The starting design is a 92-residue minibinder directed at a DUF2314 domain-containing protein from Weeksellaceae.

Target sequence: MDRIQRGEEPIIFSLSEDDKEMNSAIELANKTLIDFDEALKFSENENFALKIRYDINNKLEHIWAVNIEKIDDDYFGIIDNLPNSVIDIKLTDKVKIEKDKISDWMFSKKGKLLGGFTIRVIRNRMSQLEKEKFDKEFILSID

Starting binder sequence: MPENKISFSEIYLDEDHEKMTEEEIEKYGNERMLELLKARKEHGIFGPEVHVIRDKNEISIFLVSREGDNIKVTYKGKKYTLEEFEELVKKQ

Backbone model:
Amino acid sequence: MDRIQRGEEPIIFSLSEDDKEMNSAIELANKTLIDFDEALKFSENENFALKIRYDINNKLEHIWAVNIEKIDDDYFGIIDNLPNSVIDIKLTDKVKIEKDKISDWMFSKKGKLLGGFTIRVIRNRMSQLEKEKFDKEFILSID
Amino acid sequence: MPENKISFSEIYLDEDHEKMTEEEIEKYGNERMLELLKARKEHGIFGPEVHVIRDKNEISIFLVSREGDNIKVTYKGKKYTLEEFEELVKKQ
């Protein structure tokens, strides 16, 4: 008698390479990065951010950077998260962002979140009460 | 260069945190959030929202709002000043 394994549902940190939903969101962000690039050209779009993958000493971290600029083919941003690992990056550092290290992107247009594919994965894992609270405080509408 | 008004933060556990209880993980997350808020205040950064994500089917949500030049953090449905949140963290 074969049984389908289904009882393991702890919410695991998104750092795991086995997290299929998170990996699909990262892939979607990479495939759609051109939409981010085009959006940068319009002054009505705000809150541009890129999520950066750092893999140092077998520790994986994803860190958001804000105030994104694209100069020619190069991305630059201001680190907006506090790293846990031994990486030599601090809050408020201006960094160059390598295209192949981008794991998510977002911006807002008229109060609506665009992109933020990994944010959407995290939100979908919230309870209904947590989602309502998140949506009330996040101030951007998420479709 | 336009300044972002919205911030999103994630806290990742490594293998050392797999041995921690839920209470220890919550304490760790609160300590990291306090460290982040202090660093942002020191650098004059007043972001709108910060989130902490935890293992074991539980997500701790921290929401940061700006009231004038002051930072408020919402944690478990209650708003704290930075000083009040620091005292909460010290008592855990």

Every structure and outcome here is computed, not measured.

The binder's first strand lies across the target, with F8 among target W64, I119, I122 and F134, and E10 forming a salt bridge with target K51. The loop preceding that strand hydrogen-bonds to target N47 and sets I6 against target F138, I139 and L140. On one side, the binder's first helix covers the target's D80–N84 loop, where binder R40 pairs with D80. On the other, binder I61 and L63, in the third strand, meet the target's surface from M126 to E137.

Each variant is compared with the parent, the best design up to that point.

## Variant 1

Would you keep the L63→F variant or drop it?

Prediction: keep it; binding improves.

In the binder's third strand, leucine rests against target K133 and E137. Phenylalanine retains these and reaches target F134. A flat ring may suit this surface, but contacts also shift elsewhere, so the cause is uncertain. F63 joins the parent.

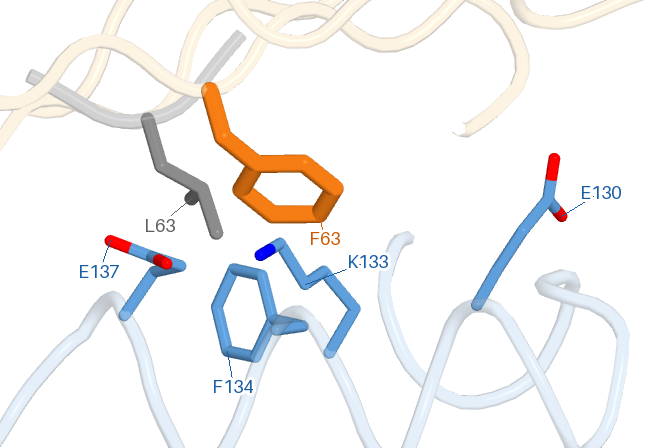
L63→F beside target K133, F134 and E137, with the old side chain gray, the new one orange and target residues blue. The close-ups each come from a single predicted structure, whose polar contacts are dashed; a bond that most other predictions lack is treated as absent in the text.

## Variant 2

Suppose we introduce I45→L. What happens to binding?

Prediction: binding stays about where it is.

This binder loop residue touches target L91 as either isoleucine or leucine. The two are equally large and similarly hydrophobic, which probably makes them interchangeable here. The parent keeps I45.

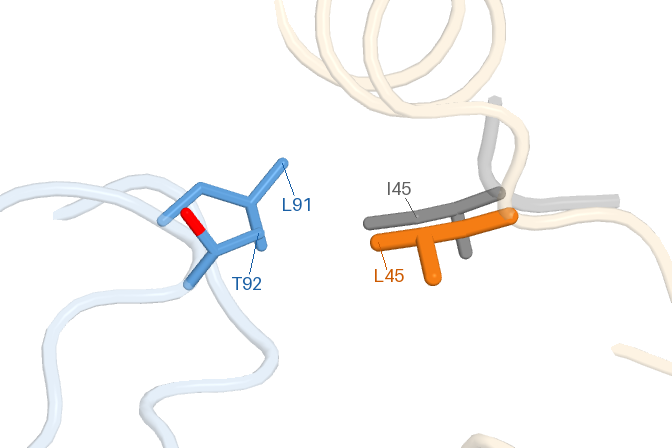
I45→L near target L91 and T92.

## Variant 3

Does E10→P affect how the binder binds the target?

Prediction: it seems to; binding weakens sharply.

Binder E10 pairs with target K51 and leans on target I122. With proline, the model cannot place the binder reliably. Proline removes the charge and, lacking a backbone NH, may also disturb the first strand. E10 stays.

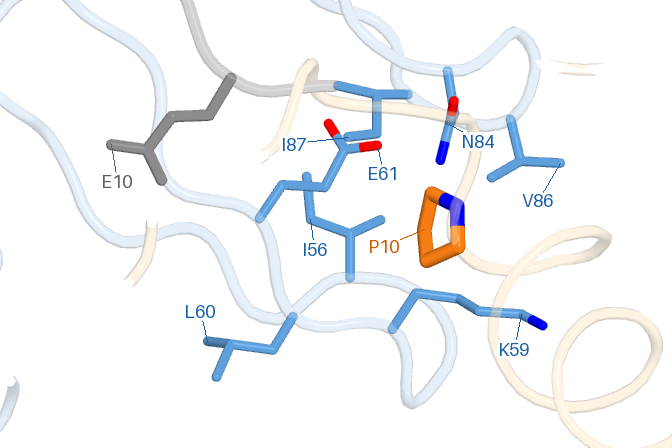
E10→P laid onto the parent's pose, with target K59, L60, E61 and N84.

## Variant 4

Would you keep a variant with N4→D and S7→N, or drop it?

Prediction: drop it; binding suffers badly.

In the parent, loop residue N4 touches target N47, and strand residue S7 hydrogen-bonds to target D80. The variant has no dependable placement. The added charge or the longer side chain at 7 could be responsible; we cannot separate them.

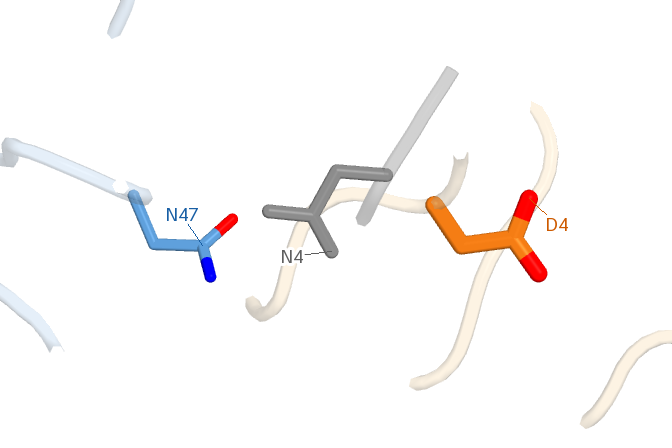
N4→D beside target N47.

## Variant 5

If we introduce E35→F, what happens to binding?

Prediction: binding decreases greatly, so E35 stays.

From the binder's first helix, E35 lies against target L82. Phenylalanine might seem a natural partner for leucine, yet it finds no lasting contact. The binder shifts, and its R32 loses a hydrogen bond to the L82 backbone. Perhaps the ring cannot fit where flexible glutamate does.

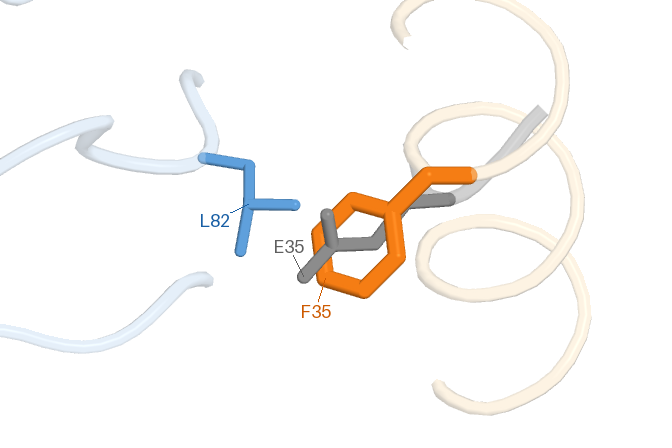
E35→F beside target L82.

## Variant 6

Do N4→W and E15→N together affect binding?

Prediction: they seem to; binding weakens, and neither is kept.

Binder position 4 trades target N47 for I139, while loop position 15 has no steady partner before or after. Binder F8 also loses its backbone hydrogen bond to target N81. Bulky tryptophan may unsettle the first strand, though its effect is not isolated.

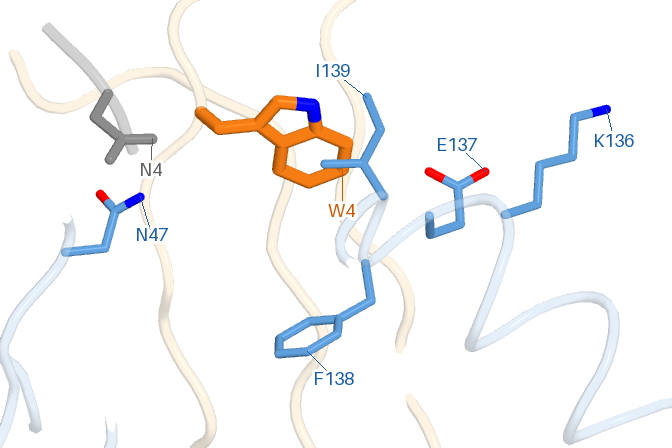
N4→W with target N47, F138 and I139.

## Variant 7

Would you keep or drop K5→L combined with F63→W?

Prediction: drop it; binding suffers severely.

The parent's K5 only grazes target N47, while its F63 lies against target K133, F134 and E137. The variant finds no convincing position on the target. Tryptophan may be too large there, but losing the loop's lysine could matter too.

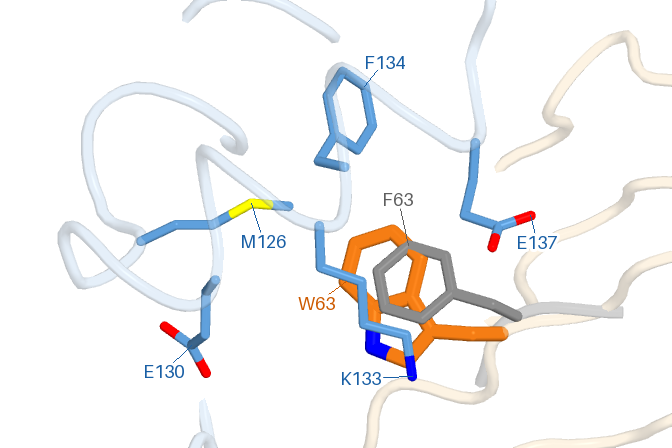
F63→W with target K133, F134 and E137.

## Variant 8

Suppose we introduce F63→I. What happens to binding?

Prediction: binding stays roughly level, and the parent keeps F63.

Isoleucine touches target E137 but gives up K133 and F134, so an aromatic contact with F134 appears dispensable. Binder R54 also no longer sits close to the like-charged target R125, which may compensate.

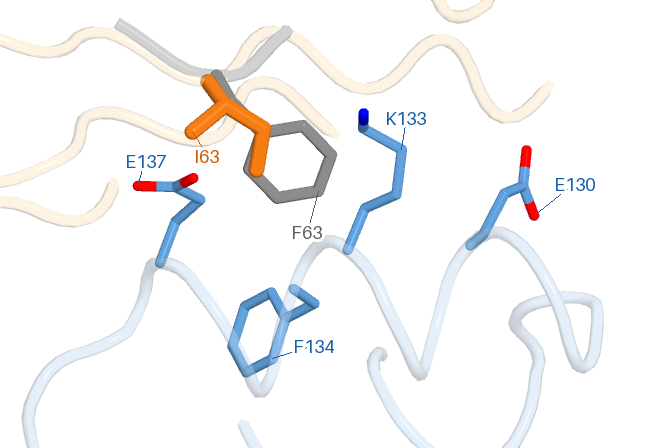
F63→I with target K133, F134 and E137.

## Variant 9

Does I59→L affect how the binder binds?

Prediction: it doesn't appear to.

Binder I59, in the third strand, only brushes target I122 and R125, and leucine makes no consistent contact. There is probably little to lose at so marginal a position. The parent is unchanged.

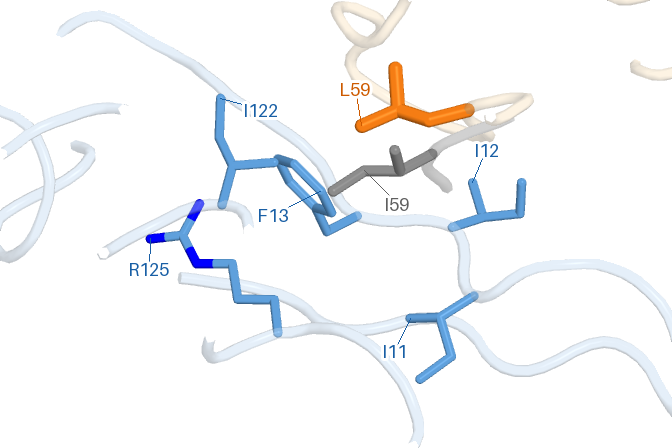
I59→L near target I122 and R125.

## Variant 10

Would you keep the E10→K variant or drop it?

Prediction: drop it; binding suffers heavily.

A positive side chain replaces the negative partner of target K51, and the binder can no longer be placed with confidence. Lysine and proline differ greatly, but both remove the salt bridge, which suggests that this pairing matters.

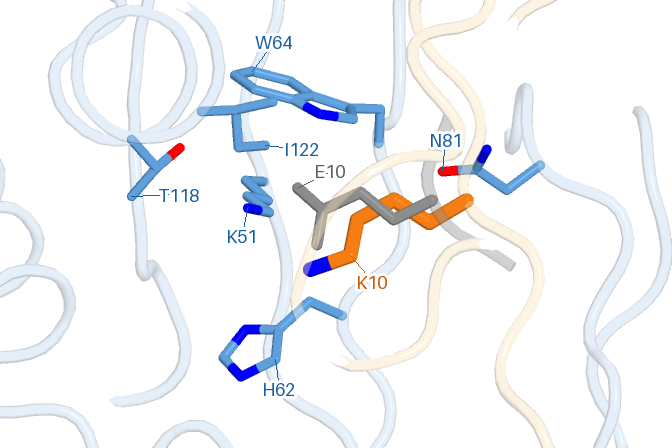
E10→K with target K51, H62, W64 and I122.

## Variant 11

If we introduce I11→L and E58→I, what happens to binding?

Prediction: binding increases.

Neither original binder residue holds a steady contact with the target. Now L11, in the first strand, touches target N84, and I58, in a loop, meets target R125 and M126. Isoleucine plausibly suits methionine and the hydrocarbon stretch of arginine, though either substitution could supply the gain. Both join the parent.

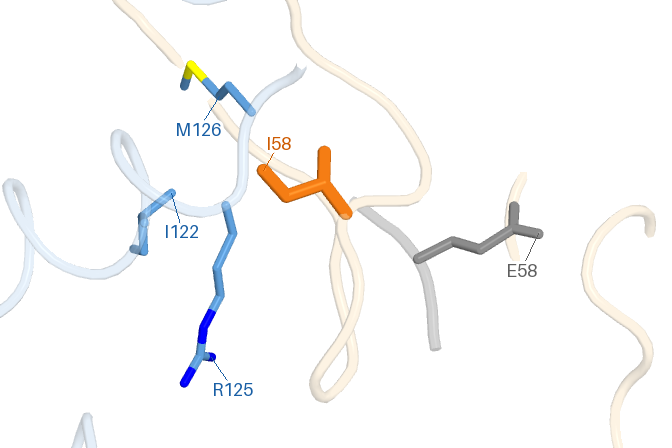
E58→I with target I122, R125 and M126.

## Variant 12

Does the reversion F63→L affect binding in this parent?

Prediction: it seems to; binding weakens, so F63 stays.

Leucine here touches the same target residues as phenylalanine: K133, F134 and E137. Elsewhere, binder I58 loses target M126 and binder S9 loses target N81, while binder N4 gains hydrogen bonding to target N67. Phenylalanine again beats leucine, but the local contacts do not explain why.

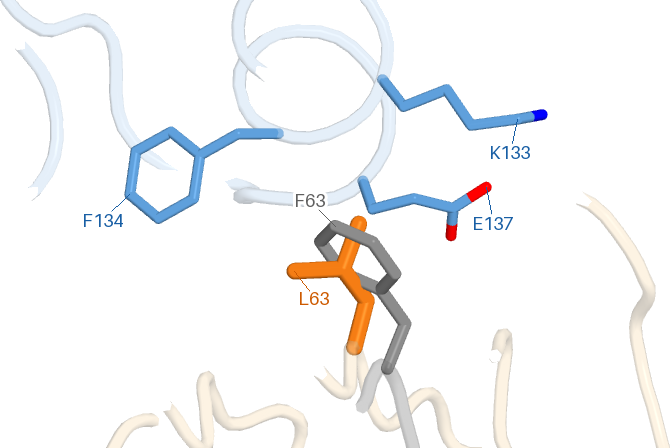
F63→L with target K133, F134 and E137.

## Variant 13

Would you keep the F8→A variant or drop it?

Prediction: drop it; binding suffers greatly.

Binder F8 sits in a hydrophobic pocket formed by target I119, I122, F134 and F138. With alanine, no reliable bound arrangement emerges, presumably because a methyl group leaves that pocket largely empty.

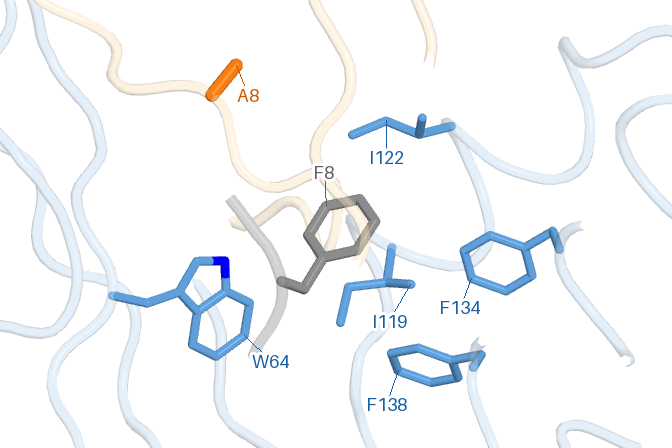
F8→A laid onto the parent's pose, with target I119, I122, F134 and F138.

## Variant 14

Suppose we introduce D14→M and R40→A. What happens to binding?

Prediction: binding decreases steeply, and both are dropped.

Binder D14, in a loop, lightly touches target K59 and S85. Binder R40 grips target D80 through a salt bridge and a hydrogen bond to its backbone. The variant's placement is unreliable. Losing arginine looks the likelier cause, but the pair leaves that unproven.

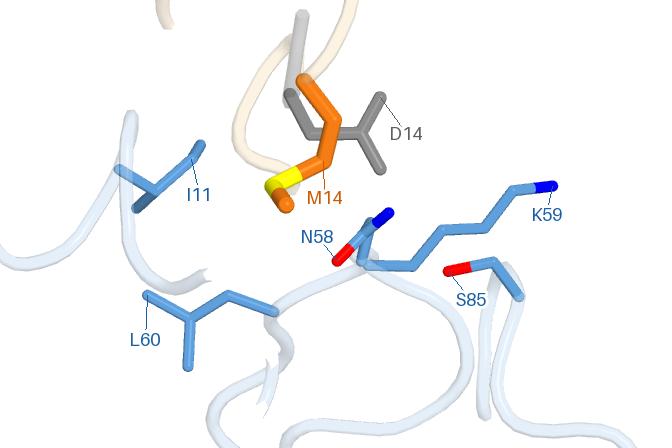
D14→M near target K59 and S85.

## Variant 15

Do N4→M and I58→M together affect binding?

Prediction: they seem to; binding weakens drastically.

The parent's N4 hydrogen-bonds to the backbone of target N47 and F48 and touches target V66. Methionine cannot make those bonds and merely skims target I139. Binder M58 loses target R125 and M126, and the whole binder shifts. Either loss could contribute, and the parent stands.

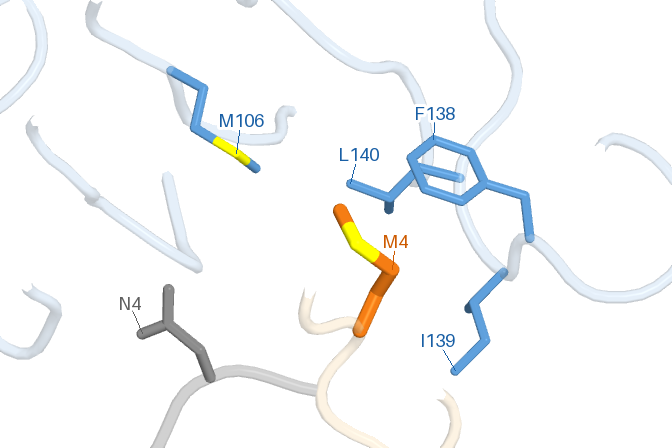
N4→M with the parent laid onto the new pose, near target F138, I139 and L140.

## Variant 16

Would you keep or drop H17→S combined with K56→D?

Prediction: drop it; binding suffers.

Both are binder loop positions. H17 has only a faint contact with target N84, which serine loses. K56 rests against target D19, and its backbone hydrogen-bonds to target R125. Aspartate loses that bond and puts a negative charge beside D19. Repulsion is plausible, though serine may share the blame.

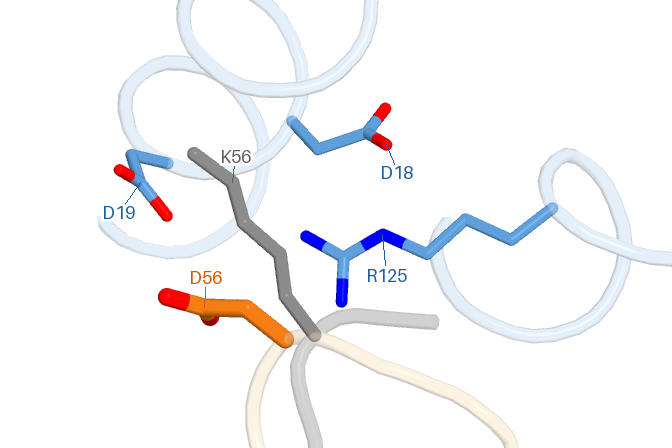
K56→D with target D18, D19 and R125.

## Variant 17

If we introduce F8→L, what happens to binding?

Prediction: binding decreases, so F8 stays.

Leucine keeps target I119 but no longer reaches I122, F134 or F138, and binder N4 slips from target N47, F48 and V66. The decline is milder than with alanine, suggesting that the pocket favors a side chain large enough to fill it.

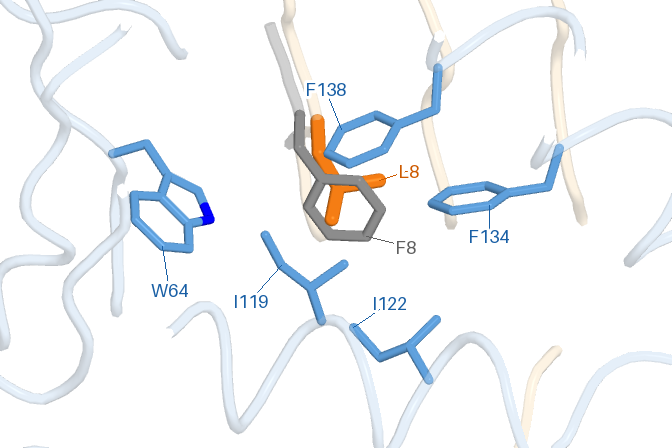
F8→L with target I119, I122, F134 and F138.

## Variant 18

Does L36→E affect how the binder binds?

Prediction: it seems to; binding improves.

From the binder's first helix, leucine lies against target N81 and L82. Glutamate preserves these contacts and adds a hydrogen bond to the L82 backbone. Its hydrocarbon stem probably stands in for leucine while its tip satisfies a polar group in the target loop. E36 is kept.

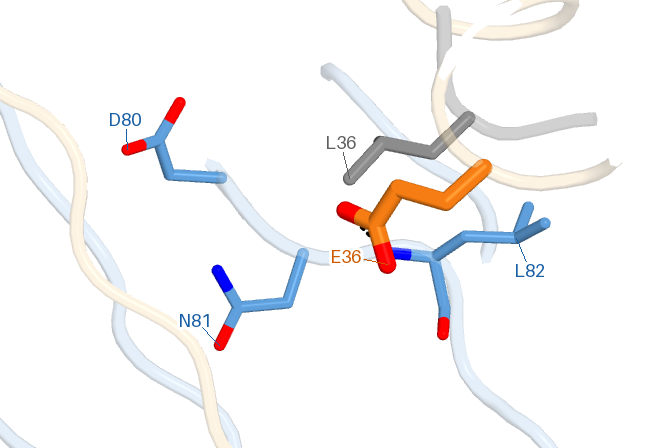
L36→E with target D80, N81 and L82.

## What this target wants

The best design carries L63→F, I11→L, E58→I and L36→E. It is confidently placed and predicted to bind far better than the starting design.

Final binder sequence: MPENKISFSELYLDEDHEKMTEEEIEKYGNERMLEELKARKEHGIFGPEVHVIRDKNIISIFFVSREGDNIKVTYKGKKYTLEEFEELVKKQ

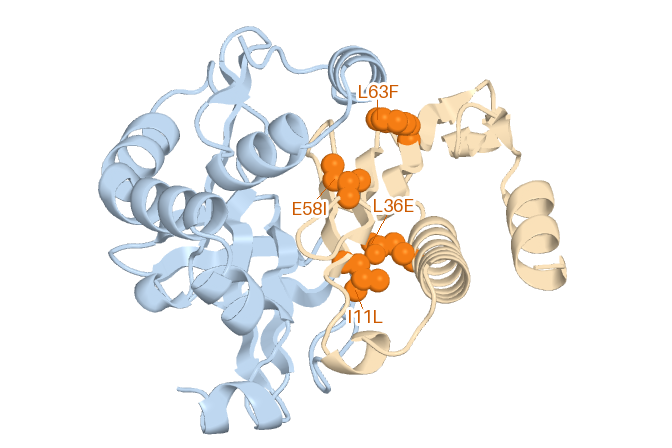
The final complex, with the target pale blue, the binder pale orange and side chains that differ from the start as orange spheres.

The predictions favor a first strand anchored by a large hydrophobic ring at binder position 8, filling the pocket of target I119, I122, F134 and F138, and by a negative charge at 10, facing target K51. Along the target's D80–N84 loop, they favor glutamate at binder positions 35 and 36, combining close contact with polarity. At binder position 63, beside target K133, F134 and E137, phenylalanine beats leucine and isoleucine does about as well as phenylalanine.

Evidence from paired substitutions is less certain. It supports binder L11 by target N84, I58 by target R125 and M126, R40 against target D80, K56 near target D19, and the hydrogen-bonding N4 by target N47. Binder positions 45 and 59 tolerate leucine for isoleucine.

The predictions argue against shrinking binder F8, putting proline or lysine at 10, or placing phenylalanine at 35. More tentatively, they discourage tryptophan at 63, replacing N4, and bringing a negative charge close to target D19.